# Antibody substitutions at the surface of ferrous iron transport protein A

The antibody Fv in this study covered a surface of ferrous iron transport protein A from Coriobacteriales made up of short strands, their connecting loops and one side of a helix. All structures and binding effects described here came from computation, not experiment.

Target: MEAVREKRGVRRGGPSVPAMPLSMAKVGEIVTVQAVKGGERVVRHLATLGFVEGAAVRVVGQAVSGTVAQVMGTRLALDKATARRVLCAPGA

Starting Fv: VH: EVQLVESGGGLVQPGGSLRLSCAASEFTFDDYGMSWVRQAPGKGLEWVSVIYRSGFTYYADSVKGRFTISRDSSKNTLYLQMNSLRAEDTAVYYCARQEGPPRLAYWGQGTLVTVSS VL: DIQMTQPPSPLFASVGDRVTITCRASQSVLGFVAWYQQKPGKAPKLLIYKASSLQSGVPSRFSGSGSETEFTLTISSLQPDDFATYYCQQLSSRSMTFGQGTKVEIK

Predicted starting complex, target first:
């Protein structure tokens, strides 16, 4: 199902919880998505792939070129810039 | 204390429409994701829809194209617009607040929707 | 959507029994599973989240385990208040599907 965004404003950060980019999470770690940074096109795209608040993500690999993440039972390769946009709770 | 109160249920004919409301107290909807969960009489729980803090929405396949979740932060109220209602939509409808870590810790007491001729 | 499968038939038990309820996901949910207790006419009550974390105010006789596709809720010594229906739910991403429920009934 495609992500559909309500027209109301996007609240950034939400409740106060330490967050780090997915690109900085350790290989093998399972993290929880807190927010996705970027313009509406980027946020919608990542939401379509399953990166929404509360989503479970396993870091499968980290490289200079980007992050391999598991979400919704699928492994996805994200380039370095995209992986930085996914803010996560560490050690979730 | 966090409270959620559903309203707007009732008897409606097949093909009809209803709008459910969920009034919240002690928190602001913009800070949390919210879900609708339903339970047909004598049956199990069925997730219906979610709206995240970001405003993105998702729906169970059984209701896509017919139901719309929305919120009005100025009224601290969540809505479920239900169109093209069918007999199988008959259920108690609960609203629930999402937490981080993910879980539904706060539930309303539900509102009954009956779809019958 | 991710399917969550529970044994739906009544599970008969006596006070004092150790009761184990299973839940299987159709694909990995990375431990993002919650368990709920529901009694007739009441809203569900959260017991466990993230597979094994006990929700505040829930008695310690309730515990959860699992990590990928197989999850369990355990009641270490069944009490009279524990006769109810139990649901698992996955919350690993966009959809939030429930199992069919498992009713624990007096033997």
């Amino acid at each position: 199902m495609e992500a559909v965004r309500e027209k109301r404003g996007v609240r950034r950060g939400g409740p106060s919880v330490p967050a780090m980019p997915l690109s900085m999470a350790k290989v093998g770690e399972i993290v929880t998505v807190q927010a996705v940074k970027g313009g509406e096109r980027v946020v919608r795209h990542l939401a379509t792939l399953g990166f929404v608040e509360g989503a479970a993500v396993r870091v499968v690999g980290q490289a200079v070129s980007g992050t391999v993440a598991q979400v919704m039972g699928t492994r996805l390769a994200l380039d370095k810039a995209t992986a930085r946009r996914v803010l996560c709770a560490p050690g979730a | 204390e966090v409270q959620l109160v559903e309203s707007g249920g009732g008897l409606v004919q097949p093909g009809g429409s209803l709008r459910l409301s969920c009034a919240a107290s002690e928190f602001t909807f913009d800070d949390y994701g919210m879900s609708w969960v339903r339970q047909a009489p004598g049956k199990g729980l069925e997730w219906v829809s979610v709206i995240y803090r970001s405003g993105f929405t998702y729906y169970a396949d059984s209701v896509k194209g017919r139901f719309t979740i929305s919120r009005d932060s100025s009224k601290n109220t969540l809505y479920l617009q239900m169109n093209s209602l069918r007999a199988e939509d008959t259920a108690v409808y609960y609203c629930a607040r999402q937490e981080g870590p993910p879980r539904l810790a706060y539930w309303g007491q539900g509102t009954l929707v009956t779809v019958s001729s | 959507d991710i399917q969550m499968t529970q044994p739906p038939s009544p599970l008969f038990a006596s006070v004092g029994d150790r009761v184990t309820i299973t839940c299987r996901a159709s694909q990995s949910v990375l431990g993002f599973v919650a368990w709920y207790q529901q009694k007739p006419g009441k809203a569900p009550k959260l017991l466990i989240y993230k597979a094994s974390s006990l929700q505040s105010g829930v008695p310690s006789r309730f515990s959860g385990s699992g990590s990928e596709t197989e999850f369990t809720l355990t009641i270490s010594s069944l009490q009279p208040d524990d006769f109810a229906t139990y649901y698992c739910q996955q919350l690993s991403s966009r959809s939030m599907t429930f199992g069919q429920g498992t009713k624990v009934e007096i033997k």

Residues were numbered sequentially along each chain, without an antibody numbering scheme. Each design was built from, and compared with, the best so far, called the parent sequence.

## 1. Heavy-chain G100L and light-chain S93N

Heavy-chain Gly100, in CDR-H3, had no stable contact. Light-chain Ser93, in CDR-L3, hydrogen-bonded to the backbone of target Gly50 and lay against Met72. The pair was predicted to strengthen binding, and both substitutions entered the parent sequence.

Leu100 grazed target Thr32, Val33, Gln34 and Gly54, while Asn93 only brushed Met72. The Fv shifted, losing CDR-H2 contacts with target Arg5 and Glu6. Leucine may have filled empty space, but neither substitution was tested alone.

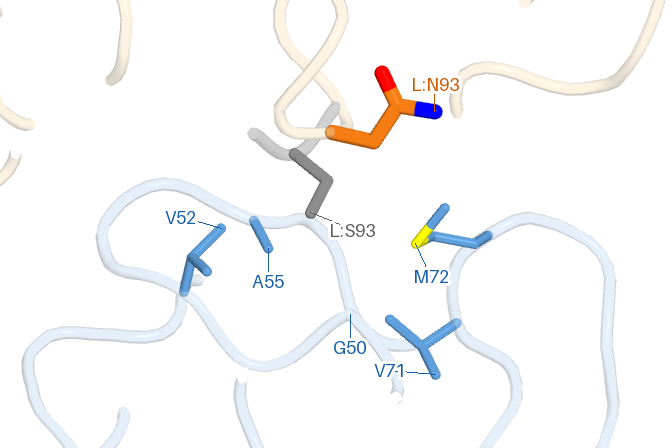
Light-chain S93N near target Gly50 and Met72, with the old side chain gray, the new one orange and the target blue. Throughout, dashed lines are the polar contacts of just the one model drawn; the text follows the consensus of the predictions, so the two can differ.

## 2. Heavy-chain G33W and Y58F

Heavy-chain Gly33, in CDR-H1, lightly touched target Glu53, and Tyr58, in CDR-H2, had no stable contact in this parent. Predicted affinity fell sharply, and the design was discarded.

No reliable binding geometry emerged. Tryptophan may have been too large for the space beside Glu53, although the lost tyrosine hydroxyl could also have mattered.

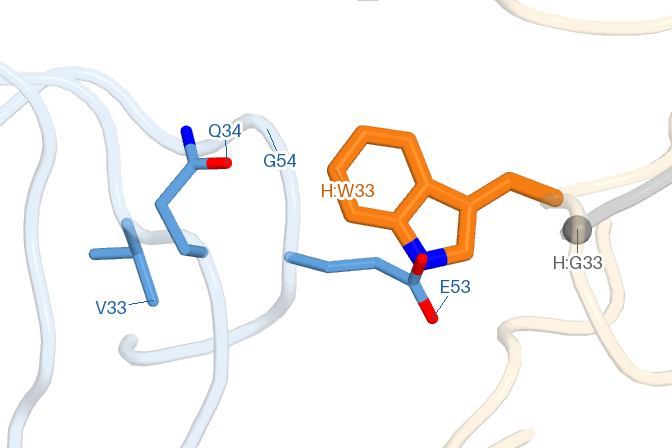
Heavy-chain G33W laid onto the parent's pose, near target Glu53 and Gly54.

## 3. Heavy-chain G33K

Lysine alone replaced heavy-chain Gly33, beside target Glu53. The substitution was computed to be highly unfavorable and was dropped.

Again the Fv could not be placed with certainty. A positive charge might have complemented the glutamate, but this result and the tryptophan result suggested little room for a large side chain.

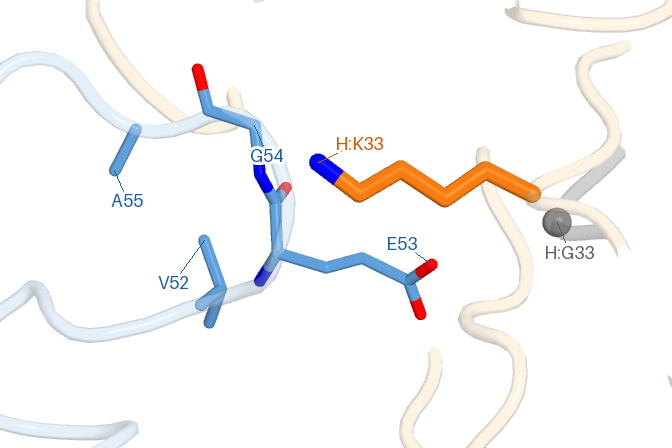
Heavy-chain G33K laid onto the parent's pose, near target Val52 and Glu53.

## 4. Light-chain S92L

Light-chain Ser92, in CDR-L3, formed a backbone-to-backbone hydrogen bond with target Ala56. Leucine was predicted to weaken binding greatly, so serine stayed.

The complex had no dependable model. Leucine can make the same backbone bond, so any penalty presumably came from fitting its bulk into this loop.

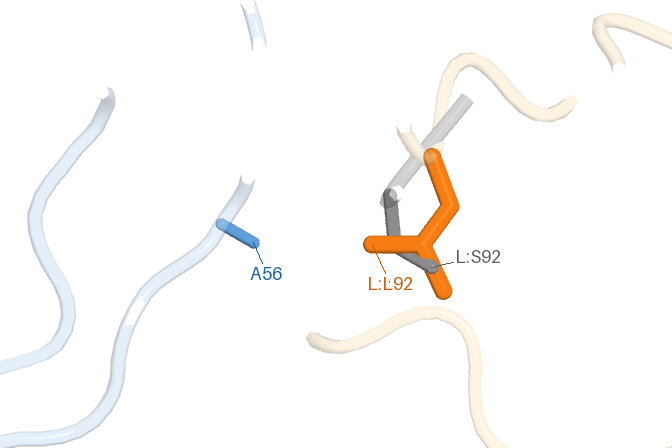
Light-chain S92L beside target Ala56.

## 5. Heavy-chain D31E and light-chain F32W

Heavy-chain Asp31, in CDR-H1, had no lasting contact, whereas light-chain Phe32, in CDR-L1, rested against target Ile30, Thr32 and Ala56. Predicted affinity fell, and the parent sequence stood.

Glu31 reached target Val10, but Trp32 retained only Ala56. The larger ring may have fitted poorly against the strands, though its effect could not be separated from the glutamate's.

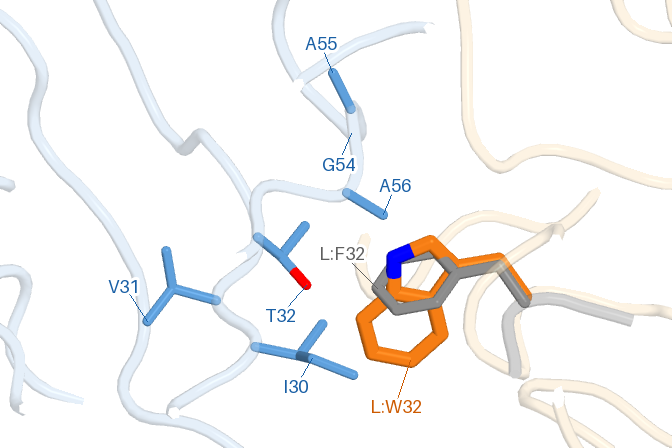
Light-chain F32W near target Ile30, Thr32 and Ala56.

## 6. Heavy-chain D30G and light-chain R94H

Heavy-chain Asp30, in CDR-H1, grazed target Lys7. Light-chain Arg94, in CDR-L3, hydrogen-bonded to the backbone of target Ala47 and contacted Met72. This combination was computed to be unfavorable and was not kept.

The Fv moved, Gly30 made no stable contact, and His94 kept only Met72. Histidine was probably too short to reach the Ala47 backbone, although glycine may have shared the cost.

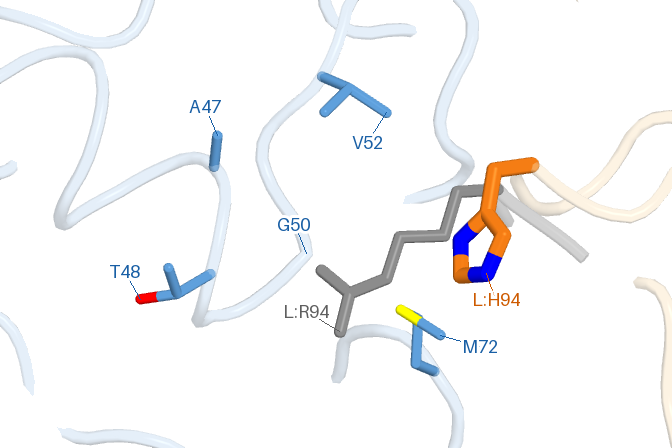
Light-chain R94H near target Ala47 and Met72.

## 7. Heavy-chain F56P and light-chain F32P

Heavy-chain Phe56, in CDR-H2, covered Val43, Arg44 and Ala47 of the target helix. Light-chain Phe32 met target Ile30, Thr32 and Ala56. The two prolines were predicted to weaken binding and were rejected.

Pro56 lost Arg44, and Pro32 merely brushed Gly54. The Fv shifted, gaining two hydrogen bonds elsewhere but losing the salt bridge from light-chain Glu68 to target Arg58. Reduced helix coverage or proline's backbone constraints could have been responsible.

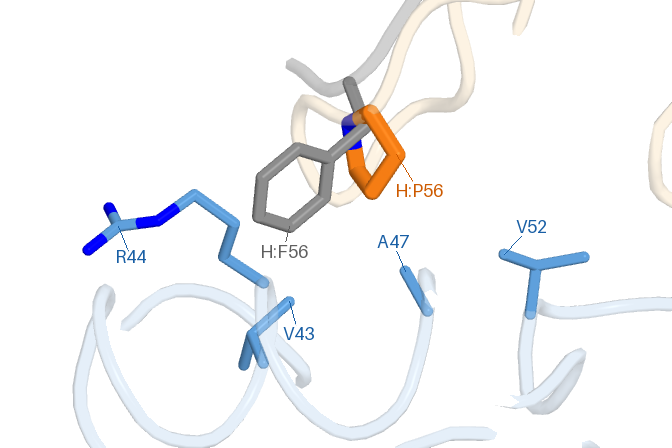
Heavy-chain F56P near target Val43, Arg44 and Ala47.

## 8. Heavy-chain F56R

Arginine replaced heavy-chain Phe56 on the same three helix residues. Predicted affinity fell steeply, and phenylalanine was retained.

Arg56 kept all three contacts and added a salt bridge to target Glu40. A new ion pair evidently did not ensure a gain: this largely nonpolar patch, bordered by positive Arg44, probably suited an aromatic ring better.

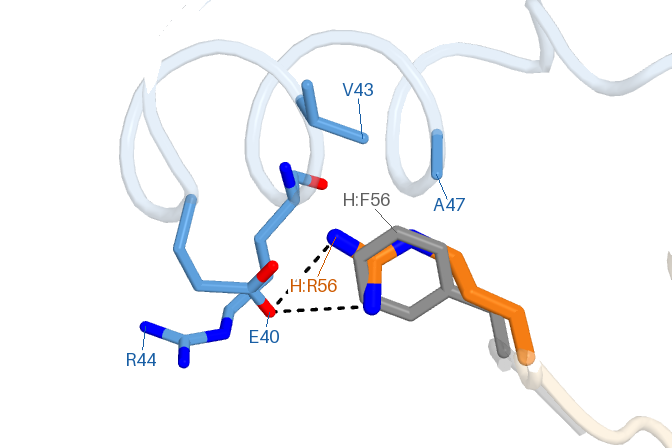
Heavy-chain F56R near target Glu40, Val43, Arg44 and Ala47.

## 9. Light-chain F32A

Alanine replaced the light-chain Phe32 ring that lay against target Ile30, Thr32 and Ala56. The substitution was computed to be favorable and joined the parent sequence.

Ala32 itself scarcely reached Ala56, but the Fv repositioned. Light-chain Leu30 gained contact with target Val57, light-chain Lys50 met target Ala92, and light-chain Asn93 hydrogen-bonded to the target Gly50 backbone. Removing the ring probably let its neighbors settle. Proline had also removed it, but with a constrained backbone and a second substitution.

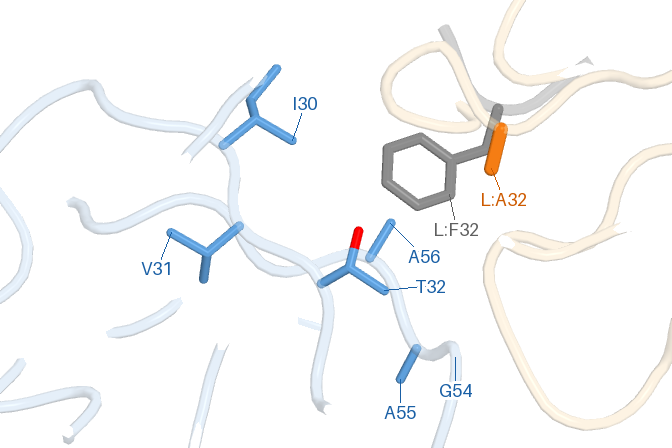
Light-chain F32A near target Ile30, Thr32 and Ala56.

## 10. Heavy-chain D30R and Y52F

Heavy-chain Asp30 now brushed target Arg8, and Tyr52, in CDR-H2, lay against target Val52 and Glu53. Predicted affinity rose, and both substitutions were carried forward.

Arg30 had no stable partner, and Phe52 kept the tyrosine's contacts. The ring apparently sufficed without its hydroxyl, but the contacts did not explain the gain or show which substitution caused it.

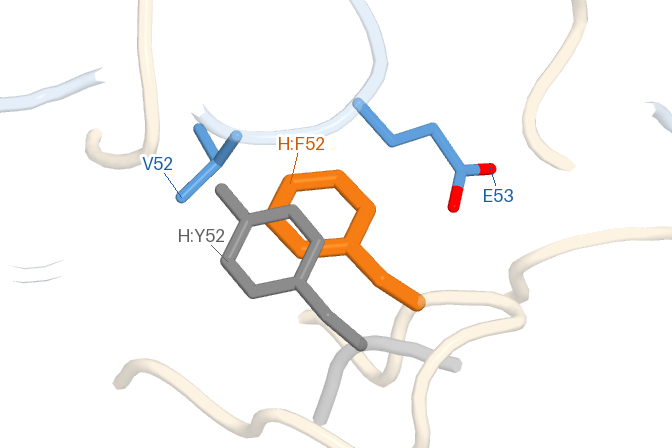
Heavy-chain Y52F beside target Val52 and Glu53.

## 11. Heavy-chain F52V and light-chain N93V

Heavy-chain Phe52 contacted target Val52 and Glu53, while light-chain Asn93 bonded to the target Gly50 backbone and touched Met72. The two valines were predicted to weaken binding markedly, and neither was adopted.

The heavy-chain valine kept only Glu53; the light-chain valine met Ala55 and Met72 but lost the hydrogen bond. Heavy-chain Ser54 gained bonds to target Glu53, while heavy-chain Arg53 lost its salt bridge there. Both reduced packing and lost polar contacts plausibly contributed.

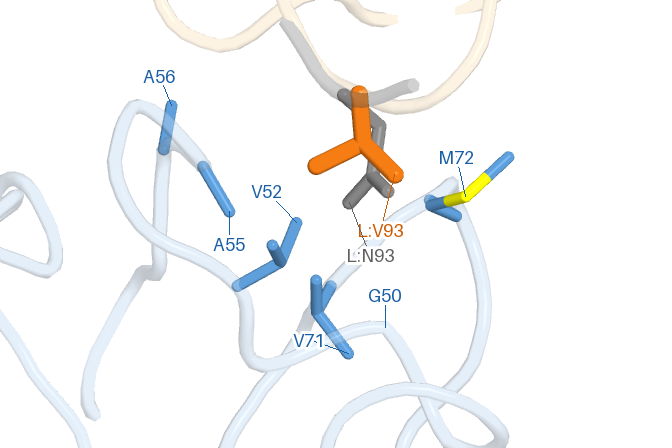
Light-chain N93V near target Gly50, Ala55 and Met72.

## 12. Heavy-chain F52Y and F56R

Heavy-chain Phe52 covered target Val52 and Glu53, and Phe56 covered the helix. The pair was computed to be strongly unfavorable, leaving the parent sequence unchanged.

Both replacements preserved those contacts, and Arg56 again paired with target Glu40. Given design 8, arginine was the likelier cause.

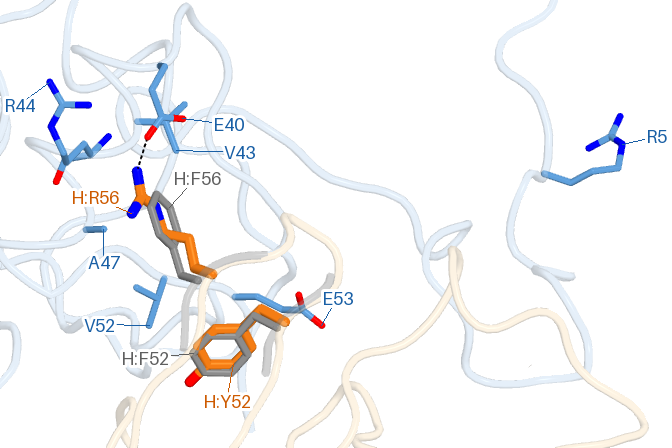
Heavy-chain F56R and F52Y near target Glu40, Arg44, Val52 and Glu53.

## 13. Heavy-chain F56R and light-chain S92L

Heavy-chain Phe56 lay on the helix, and light-chain Ser92 bonded to the target Ala56 backbone. Predicted affinity fell, so the design was set aside.

Arg56 contacted only target Val43 and Ala47, while Leu92 preserved the backbone bond. The contacts did not explain why the loss was milder than for either substitution alone in an earlier parent.

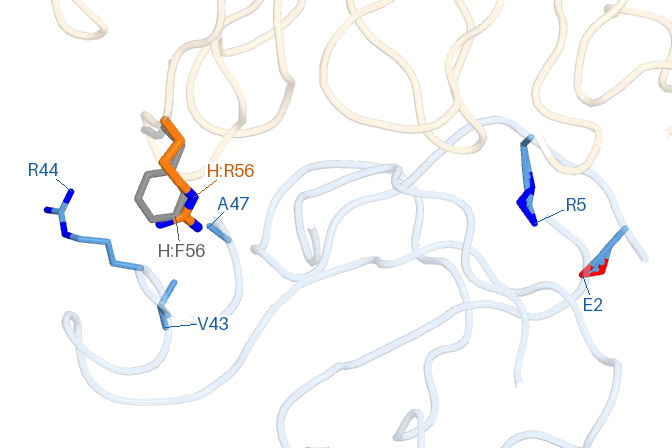
Heavy-chain F56R near target Val43, Arg44 and Ala47.

## 14. Heavy-chain R53W

Heavy-chain Arg53, in CDR-H2, formed a salt bridge and a backbone hydrogen bond with target Glu53, and also bonded to the Gln34 backbone. Tryptophan was predicted to weaken binding and was not retained.

Trp53 still hydrogen-bonded to Glu53 and reached target Gly14 and Ala35, while neighboring residues gained contacts with target Arg5 and Glu6. These apparently could not replace the salt bridge and the Gln34 bond.

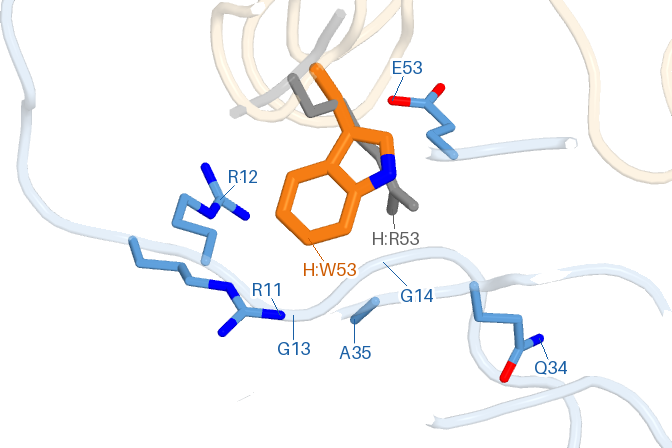
Heavy-chain R53W near target Gly14, Gln34, Ala35 and Glu53.

## 15. Heavy-chain R53S and G55A

Heavy-chain Arg53 engaged target Glu53 and Gln34, whereas nearby Gly55 had no stable contact. Predicted affinity fell substantially, and the parent sequence was kept.

Ser53 hydrogen-bonded to Glu53 but, like tryptophan, lacked the salt bridge and the Gln34 bond, a likely source of the loss. Ala55 remained without a steady partner, though it may have strained the loop.

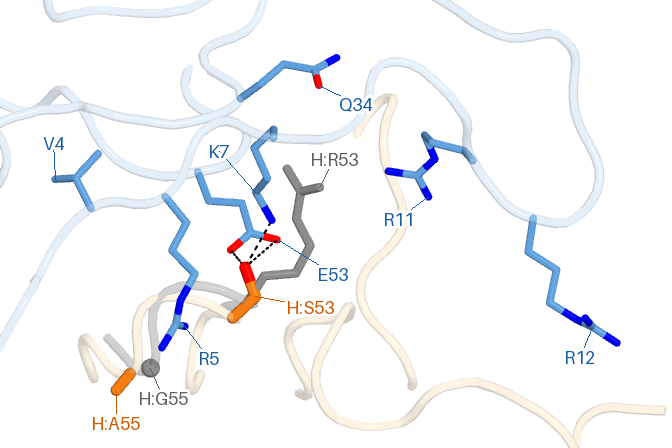
Heavy-chain R53S and G55A, with target Arg5, Gln34 and Glu53.

## What the predictions favored

Design 10 was best overall, with a confidently modelled interface and predicted binding far stronger than at the start. It carried heavy-chain D30R, Y52F and G100L and light-chain F32A and S93N.

Final Fv: VH: EVQLVESGGGLVQPGGSLRLSCAASEFTFRDYGMSWVRQAPGKGLEWVSVIFRSGFTYYADSVKGRFTISRDSSKNTLYLQMNSLRAEDTAVYYCARQELPPRLAYWGQGTLVTVSS VL: DIQMTQPPSPLFASVGDRVTITCRASQSVLGAVAWYQQKPGKAPKLLIYKASSLQSGVPSRFSGSGSETEFTLTISSLQPDDFATYYCQQLSNRSMTFGQGTKVEIK

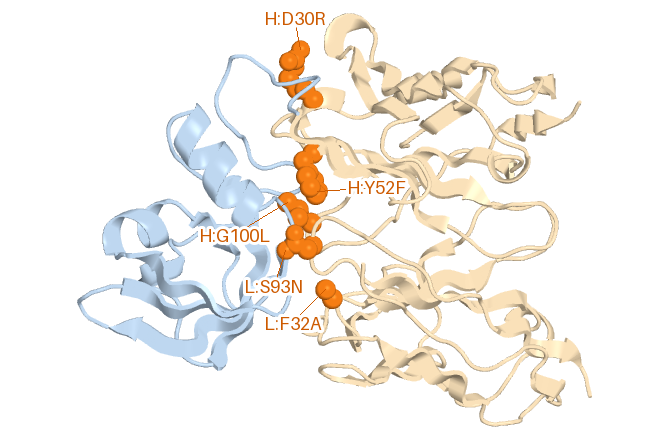
The final complex, with the target pale blue, the binder pale orange and side chains differing from the start as orange spheres.

In the heavy chain, the predictions favored arginine at 53 to pair with target Glu53, an aromatic ring at 52 over target Val52, phenylalanine at 56 against the helix, and glycine at 33. In the light chain, they favored alanine at 32, a compact serine at 92 by target Ala56, and hydrogen-bond donors at 93 and 94 for the backbone of target Gly50 and Ala47. Light-chain Leu30 on the strands, light-chain Glu68 opposite target Arg58, and heavy-chain Pro102 against target Thr32 and Gly54 also supported the interface but were never varied.

The predictions argued against bulk at heavy-chain 33 or light-chain 32 and 92, arginine at heavy-chain 56, and trading the Glu53 salt bridge for extra packing.